Designing a minibinder against a Helcococcus HSP90-like ATPase domain

A lone tyrosine is the only aromatic residue at this helical site, sitting beside a run of isoleucines and leucines bordered by charged and polar side chains. The target is a histidine kinase/HSP90-like ATPase domain-containing protein from Helcococcus, and its sequence here may represent just one domain.

Target: MDNIKIDLPSNPQYLQMLRLSTASIANKVGFDIDKVEDVKVVVSEIFTYLLPDNDRILVNFDLSEKGLSICFVRNKIEKEEGLNDANFEIKKQILLYLSDDLQLEDEKITVIINKE

Starting binder: DEEIEEIKEEIREILEEIFEVLEELLSIFKKKKKEGDEDVDDYKDDLRDLLHGLAKLLNAFERTDDIDELEDIKEEMKDYLEEIKKMLKKAKQ

Backbone model:
């Protein structure tokens, strides 16, 4: 059981690197092509959601034979009002459908995606 | 720019409608998947592609103030809304 941590500034310029790393990790775990794309989308959406409210994001991948548990640890620096409620709710629906579990907590977001 | 905000507001209105129909569509797919309904297998790749594309479009909307990009996003959002409605109508049959 491997653990991989990627600690990034909260900046959109690192999104492509995160997506490539995620794809590599998902392939190592043995996800098929469709599930690799699901994992990449889920990671992209959560990272993007966290960009405006944080200065650093730690992405913590726990690899197992069953799949991936991915934890996004955040250090919320200030809270803006919720401006795109429909946008966020649609993202949440997509994440809930593409994943096997999603936990939204004050200092972290955890998503579980199984191979099946 | 005032023109940019007008387009963004138009997009937000489309997103509110997308949210409502998507919520219903995903609820139906989750139920059919749990019940082992084989009809779900016929549409699940289309739904996955739709969700992936919509997620990418939401990110693009959050990241741009370019009026031409926003016009393109608006048209794509309308296309997704119509596709979701088509899938919802078929799922209810």
């Amino acid at each position: 059981m491997d653990n991989i941590k990627i600690d990034l500034p909260s900046n959109p310029q690192y999104l492509q690197m995160l997506r490539l790393s995620t794809a590599s990790i998902a392939n190592k775990v043995g996800f098929d092509i469709d599930k690799v794309e699901d994992v990449k989308v889920v990671v992209s959406e959560i990272f993007t959601y966290l960009l405006p409210d944080n200065d650093r994001i730690l992405v913590n991948f726990d690899l197992s034979e069953k799949g991936l548990s991915i934890c996004f640890v955040r250090n919320k620096i200030e809270k803006e009002e919720g401006l795109n409620d429909a946008n966020f709710e649609i993202k949440k629906q997509i994440l809930l459908y593409l994943s096997d579990d999603l936990q939204l907590e004050d200092e972290k977001i955890t998503v579980i995606i199984n191979k099946e | 720019d005032e023109e940019i905000e007008e387009i963004k507001e138009e997009i937000r209105e489309i997103l509110e409608e997308i949210f409502e129909v998507l919520e219903e569509l995903l609820s139906i797919f989750k139920k059919k998947k749990k019940e082992g309904d084989e009809d779900v297998d016929d549409y699940k790749d289309d739904l996955r592609d739709l969700l992936h594309g919509l997620a990418k479009l939401l990110n693009a909307f959050e990241r741009t103030d370019d009026i031409d990009e926003l016009e393109d996003i608006k048209e794509e959002m309308k296309d997704y809304l119509e596709e979701i409605k088509k899938m919802l109508k078929k799922a209810k049959q």

Every structure and binding outcome below was predicted from modeled complexes, and none was measured. The 93-residue binder faced the target with its first two helices. Each candidate was built from the best design so far, called the reference, which at first was the starting binder. Mutations always refer to the binder.

1. L58A was predicted to bind far more weakly than the reference. Leu58, on binder helix 2, had rested against the target's Asn87, Ile90 and Lys91, whereas alanine only grazed Asn87. Elsewhere, binder Leu54 lost contact with target Ile94, and binder Arg48 lost its salt bridge to target Asp34. A methyl group was probably too small to fill the space, and the mutation was dropped.

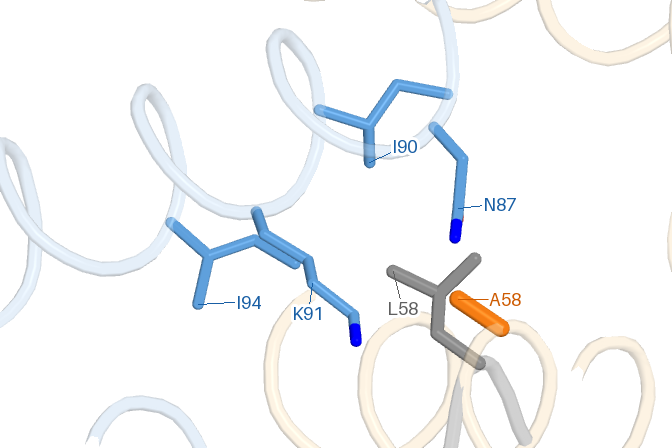
L58A near target Asn87, Ile90, Lys91 and Ile94, with the old side chain gray, the new one orange and target residues blue. The close-ups each come from a single predicted structure, whose polar contacts are dashed; the description keeps to bonds found in a majority of the models.

2. For H52K, the computed consequence was a loss in binding, and the reference stayed. His52, on helix 2, had touched the target's Glu37, Asp38 and Val41 and hydrogen-bonded to Asp38. Lysine kept those neighbors and formed a salt bridge with Asp38, but binder Arg48 lost its contact and salt bridge with target Asp34. Adding a positive charge near acidic residues may simply have disturbed an existing pairing.

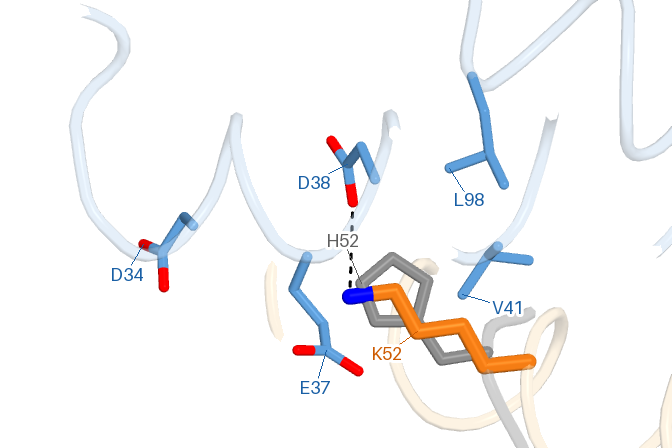
H52K beside target Asp34, Glu37, Asp38 and Val41.

3. R12W+R48Q, built from the reference, was modeled as much the weaker binder and was discarded. Arg12, on helix 1, had made no steady contact, while Arg48, on helix 2, had formed salt bridges with the target's Asp34 and Asp38. Neutral glutamine cannot replace that charge pairing, a plausible cost. However, the candidate could not be placed reliably on the target, and the two mutations' effects could not be separated.

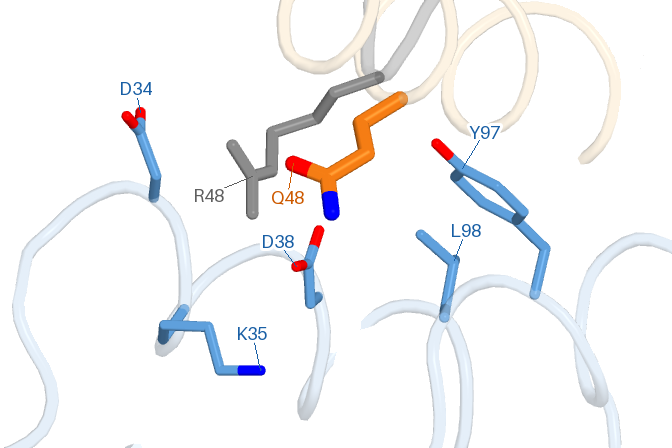
R48Q near target Asp34 and Asp38, with the candidate laid onto the earlier design's pose.

4. N59W looked like a wash in the predictions and was not kept. Asn59, on helix 2, had hydrogen-bonded to the target's Glu45 and Lys91 and touched its Thr48. Tryptophan gave up those bonds and lay against target Pro12, Thr48 and Leu51. The added packing may have offset the lost polar interactions.

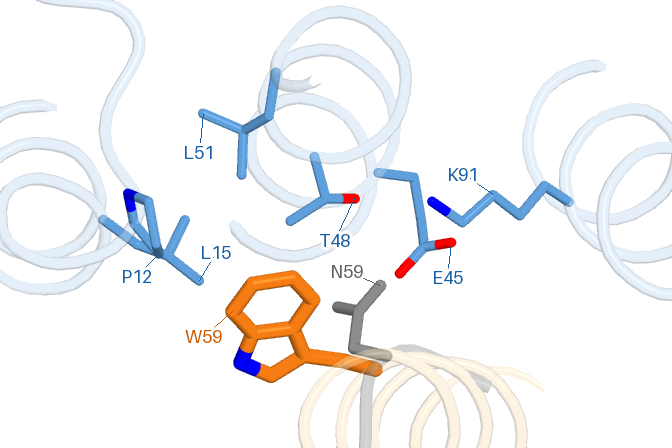
N59W among target Pro12, Glu45, Thr48, Leu51 and Lys91.

5. Versus the reference, L47V was expected to be an equally good binder. Both leucine and valine at this helix 2 position touched the target's Tyr97, and binder Leu51 picked up a contact with target Leu98. A shorter hydrophobic side chain seemed sufficient beside the ring, but with no clear gain, Leu47 stayed.

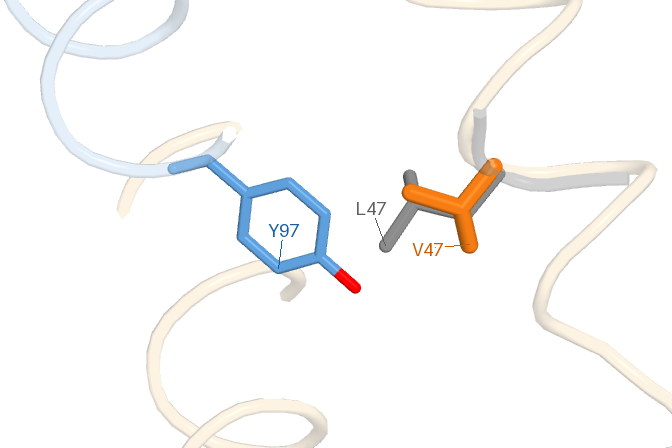
L47V next to target Tyr97.

6. E62D and the reference were predicted to bind about the same, so Glu62 remained on helix 2. Aspartate preserved the hydrogen bond to target Asn87 and the salt bridge to target Lys91. It no longer packed against Asn87, though binder Leu15 now did. Keeping the carboxylate apparently mattered more than the length of the chain carrying it.

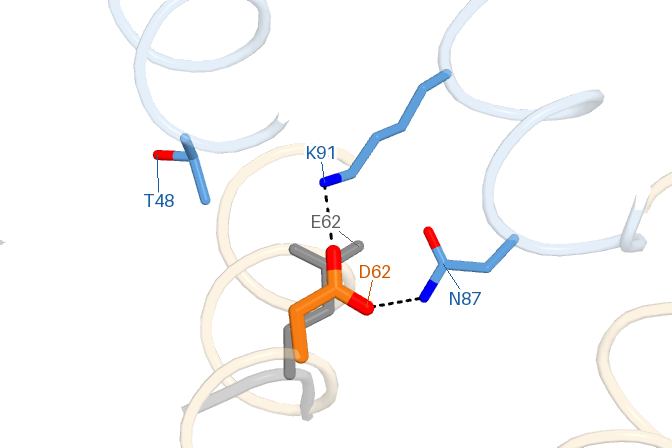
E62D with target Asn87 and Lys91.

7. L22I+D45Y brought a large computed loss in binding and was set aside. Leu22, on helix 1, had only brushed the target's Ile90 and Gln93, and Asp45, on helix 2, had sat near the like-charged target Asp34. Removing that repulsion might have been expected to help, but no dependable pose emerged. The contacts did not explain the loss or show which mutation caused it.

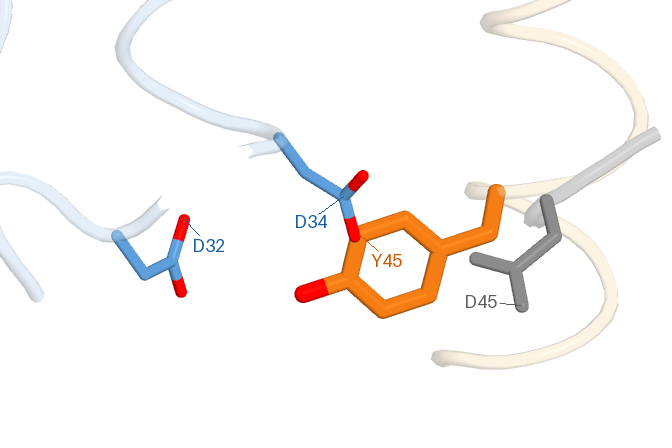
D45Y near target Asp32 and Asp34.

8. F19K+L22Y changed two helix 1 residues of the reference and was modeled as a far weaker binder, so it was dropped. Phe19 had covered the target's Glu89, Ile90 and Gln93, while lysine reached only Glu89 and Ile90. Tyr22 went beyond leucine's faint contacts, packing against Gln93 and hydrogen-bonding to its backbone, but binder Leu26 lost touch with Gln93. New contacts from binder Lys44 and Phe61 did not rescue the candidate. Losing the aromatic cover or crowding position 22 could each have contributed.

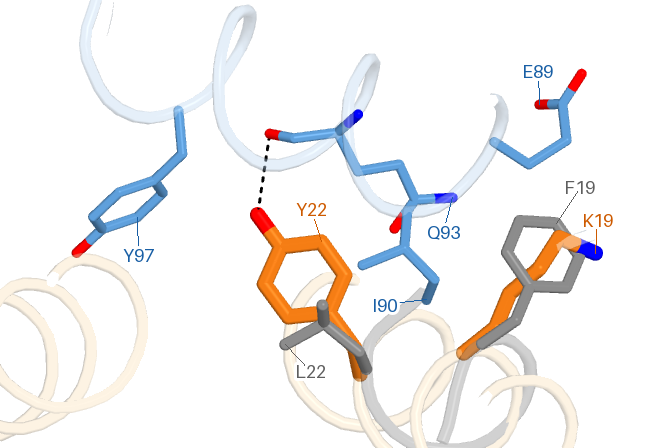
F19K+L22Y facing target Glu89, Ile90 and Gln93.

9. L15E looked like an upgrade in predicted binding and became the reference. Leu15, on helix 1, had leaned on the target's Ile90, whereas glutamate packed against target Asn87 and hydrogen-bonded to it. Binder Leu58 gained a backbone hydrogen bond with Asn87, while binder Glu62 lost its hydrogen bond to that residue. At this edge of the hydrophobic patch, a side chain able to engage the asparagine's amide seemed the better match.

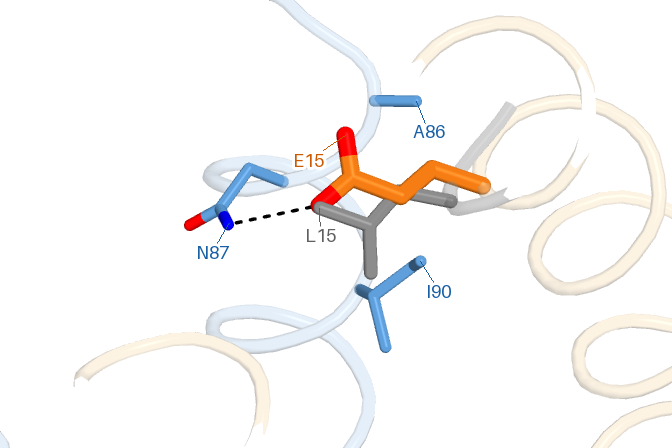
L15E beside target Ala86, Asn87 and Ile90.

10. Versus the reference, which now carried Glu15, E38K+H52Y was expected to be the stronger binder, and both helix 2 mutations were carried forward. Binder position 38 made no steady contact before or after. Tyr52 kept histidine's contacts with target Glu37 and Val41 and its hydrogen bond to target Asp38, adding a bond to the Asp38 backbone and packing against target Leu98. Binder Arg48 lost some packing against Asp38. The longer ring and its hydroxyl offered a likely explanation, but neither mutation was tested alone, and the charge reversal could also have helped.

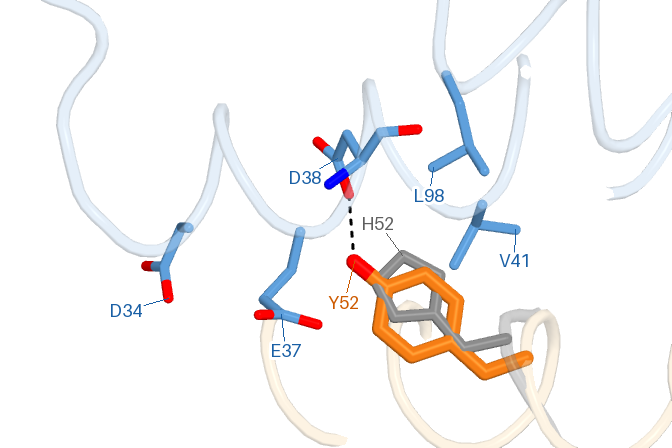
H52Y among target Glu37, Asp38, Val41 and Leu98.

11. F29W+L58V was predicted to bind far more weakly than the reference and was discarded. Phe29, on helix 1, had touched the target's Tyr97, and Leu58 had fitted against its Asn87, Ile90 and Lys91. The candidate's position on the target was too uncertain to assign new contacts. Valine's short reach would fit the L58A result, although the bulkier tryptophan might also have been responsible.

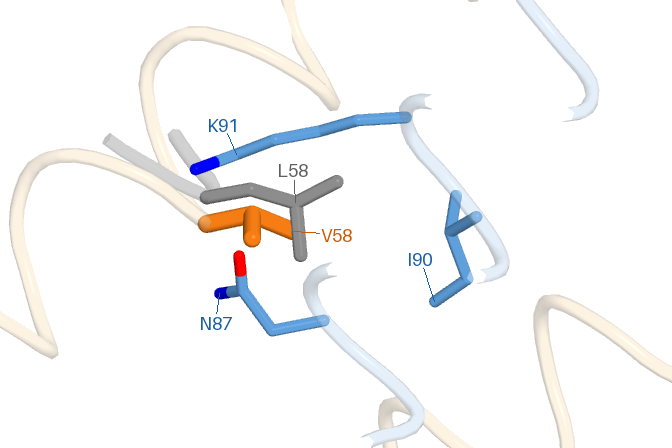
L58V near target Asn87, Ile90 and Lys91, with the candidate laid onto the earlier design's pose.

12. For A55L, the computed consequence was a gain in binding, and it joined the reference. Ala55, on helix 2, had touched only the target's Glu45. Leucine also reached target Lys91 and Ile94, and binder Leu22 came into contact with Ile94. The larger side chain probably filled spare room. Charged neighbors need not rule out leucine, since glutamate and lysine both have hydrocarbon stems to pack against.

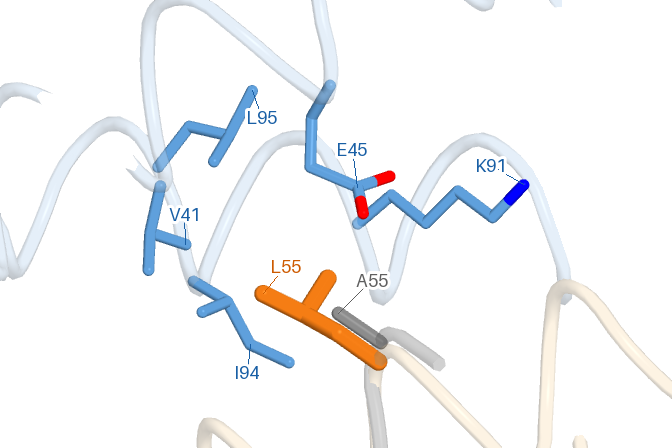
A55L between target Glu45, Lys91 and Ile94.

13. L55N+E62T, made from that reference, was modeled as much the weaker binder and was not kept. Asn55 hydrogen-bonded to the target's Glu45 but gave up leucine's contacts with Lys91 and Ile94, and binder Leu22 also lost Ile94. Thr62 lacked glutamate's salt bridge to Lys91 and scarcely reached Asn87. Binder Glu15 also ended up near the like-charged target Asp85. Lost packing and lost charge pairing were both plausible causes, and their shares could not be separated.

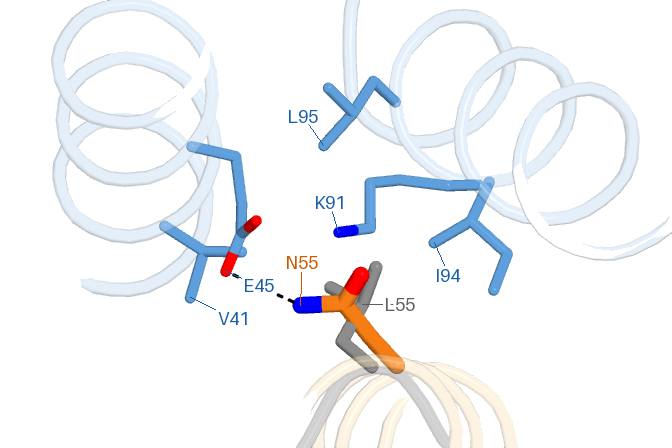
L55N near target Glu45, Lys91 and Ile94.

14. R48Y looked like a major downgrade in the predictions, so Arg48 stayed. Arginine had packed against the target's Asp34 and formed a salt bridge with its Asp38, whereas tyrosine lay against target Leu98. Binder Tyr52 lost its bond to the Asp38 backbone. A new salt bridge from binder Lys44 to Asp34 was among the gains, but they did not compensate. Together with the R48Q-containing candidate, this suggested that the acidic patch favored a positive charge at position 48.

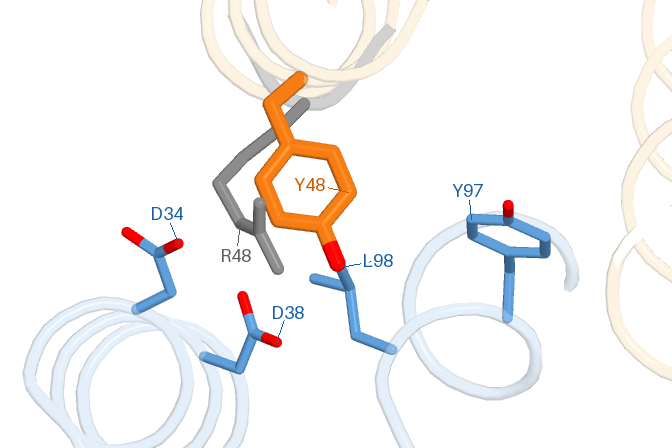
R48Y with target Asp34, Asp38 and Leu98.

15. Versus the reference, L54F was expected to be a far weaker binder, and it was dropped. Leu54, on helix 2, had spanned the target's Ile90 and Ile94, but phenylalanine touched only Ile90. On binder helix 1, Glu15 lost its hold on target Asn87 and Ile18 lost contact with Ile90. The rigid ring probably fitted poorly and pushed neighboring contacts apart.

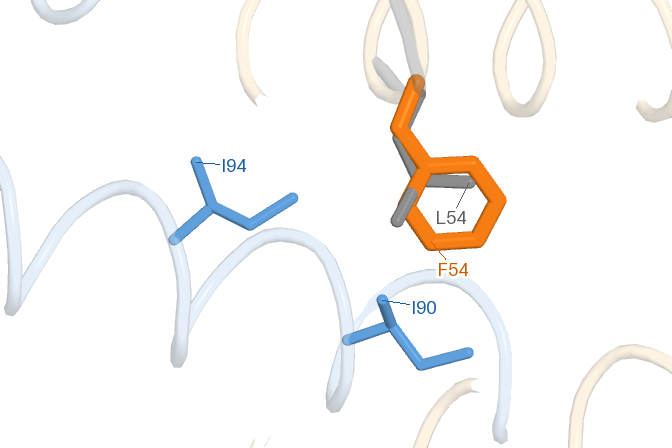
L54F against target Ile90 and Ile94.

16. L58N was predicted to bind far more weakly than the reference and was discarded. Asparagine hydrogen-bonded to the target's Asn87 and touched Ile90, but lost leucine's packing against Asn87 and Lys91. The binder shifted, bringing its Phe19 to target Ala86 and its Leu55 to Ile90, while its Glu15 lost both Asn87 and Ile90. Considered alongside alanine and valine, this suggested that position 58 needed both leucine's reach and its nonpolar character.

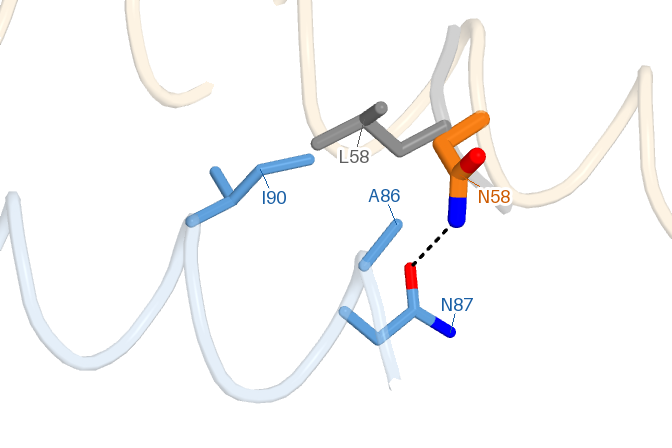
L58N near target Ala86, Asn87 and Ile90, with the old binder laid onto the new pose.

The best design overall was candidate 12, carrying L15E+E38K+H52Y+A55L. It was predicted to bind far better than the starting binder, with a confidently modeled interface.

Final binder: DEEIEEIKEEIREIEEEIFEVLEELLSIFKKKKKEGDKDVDDYKDDLRDLLYGLLKLLNAFERTDDIDELEDIKEEMKDYLEEIKKMLKKAKQ

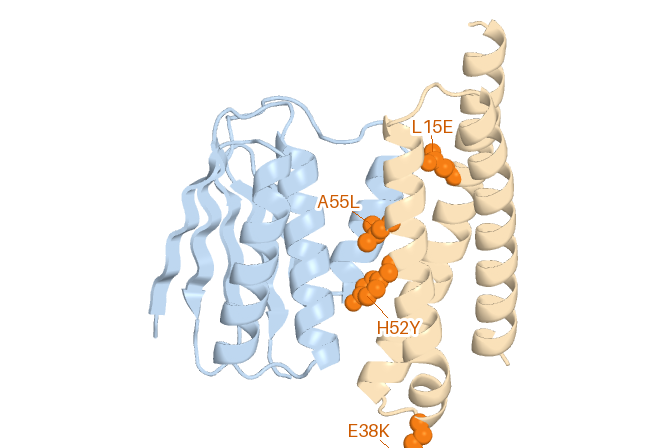
The whole final complex, with the target pale blue, the binder pale orange and side chains that differ from the start shown as orange spheres.

The predictions favored a closely fitted hydrophobic center, with binder leucines at 54, 55 and 58 against the target's Ile90, Ile94 and Lys91. Binder Ile18, Phe19, Leu22 and Leu51 extended that surface. Binder Leu26, Phe29, Lys30, Leu47 and Leu51 surrounded target Tyr97, with valine tolerated at 47.

Around the edge, the models favored glutamate at binder position 15 for target Asn87, arginine at 48 for Asp34 and Asp38, and an acidic residue at 62 for Lys91. Tyrosine at 52, tested only alongside Lys38, appeared to suit the target's Asp38 and Leu98. Position 59 accepted either asparagine's hydrogen bonds or tryptophan's packing.

The predictions argued against shrinking position 58 or making it polar, putting phenylalanine at 54 or lysine at 52, and removing the charge at 48. Paired mutations involving positions 19 and 22 also fared badly, though their individual effects remained unresolved. Above all, the models favored new hydrogen bonds only where the central packing survived.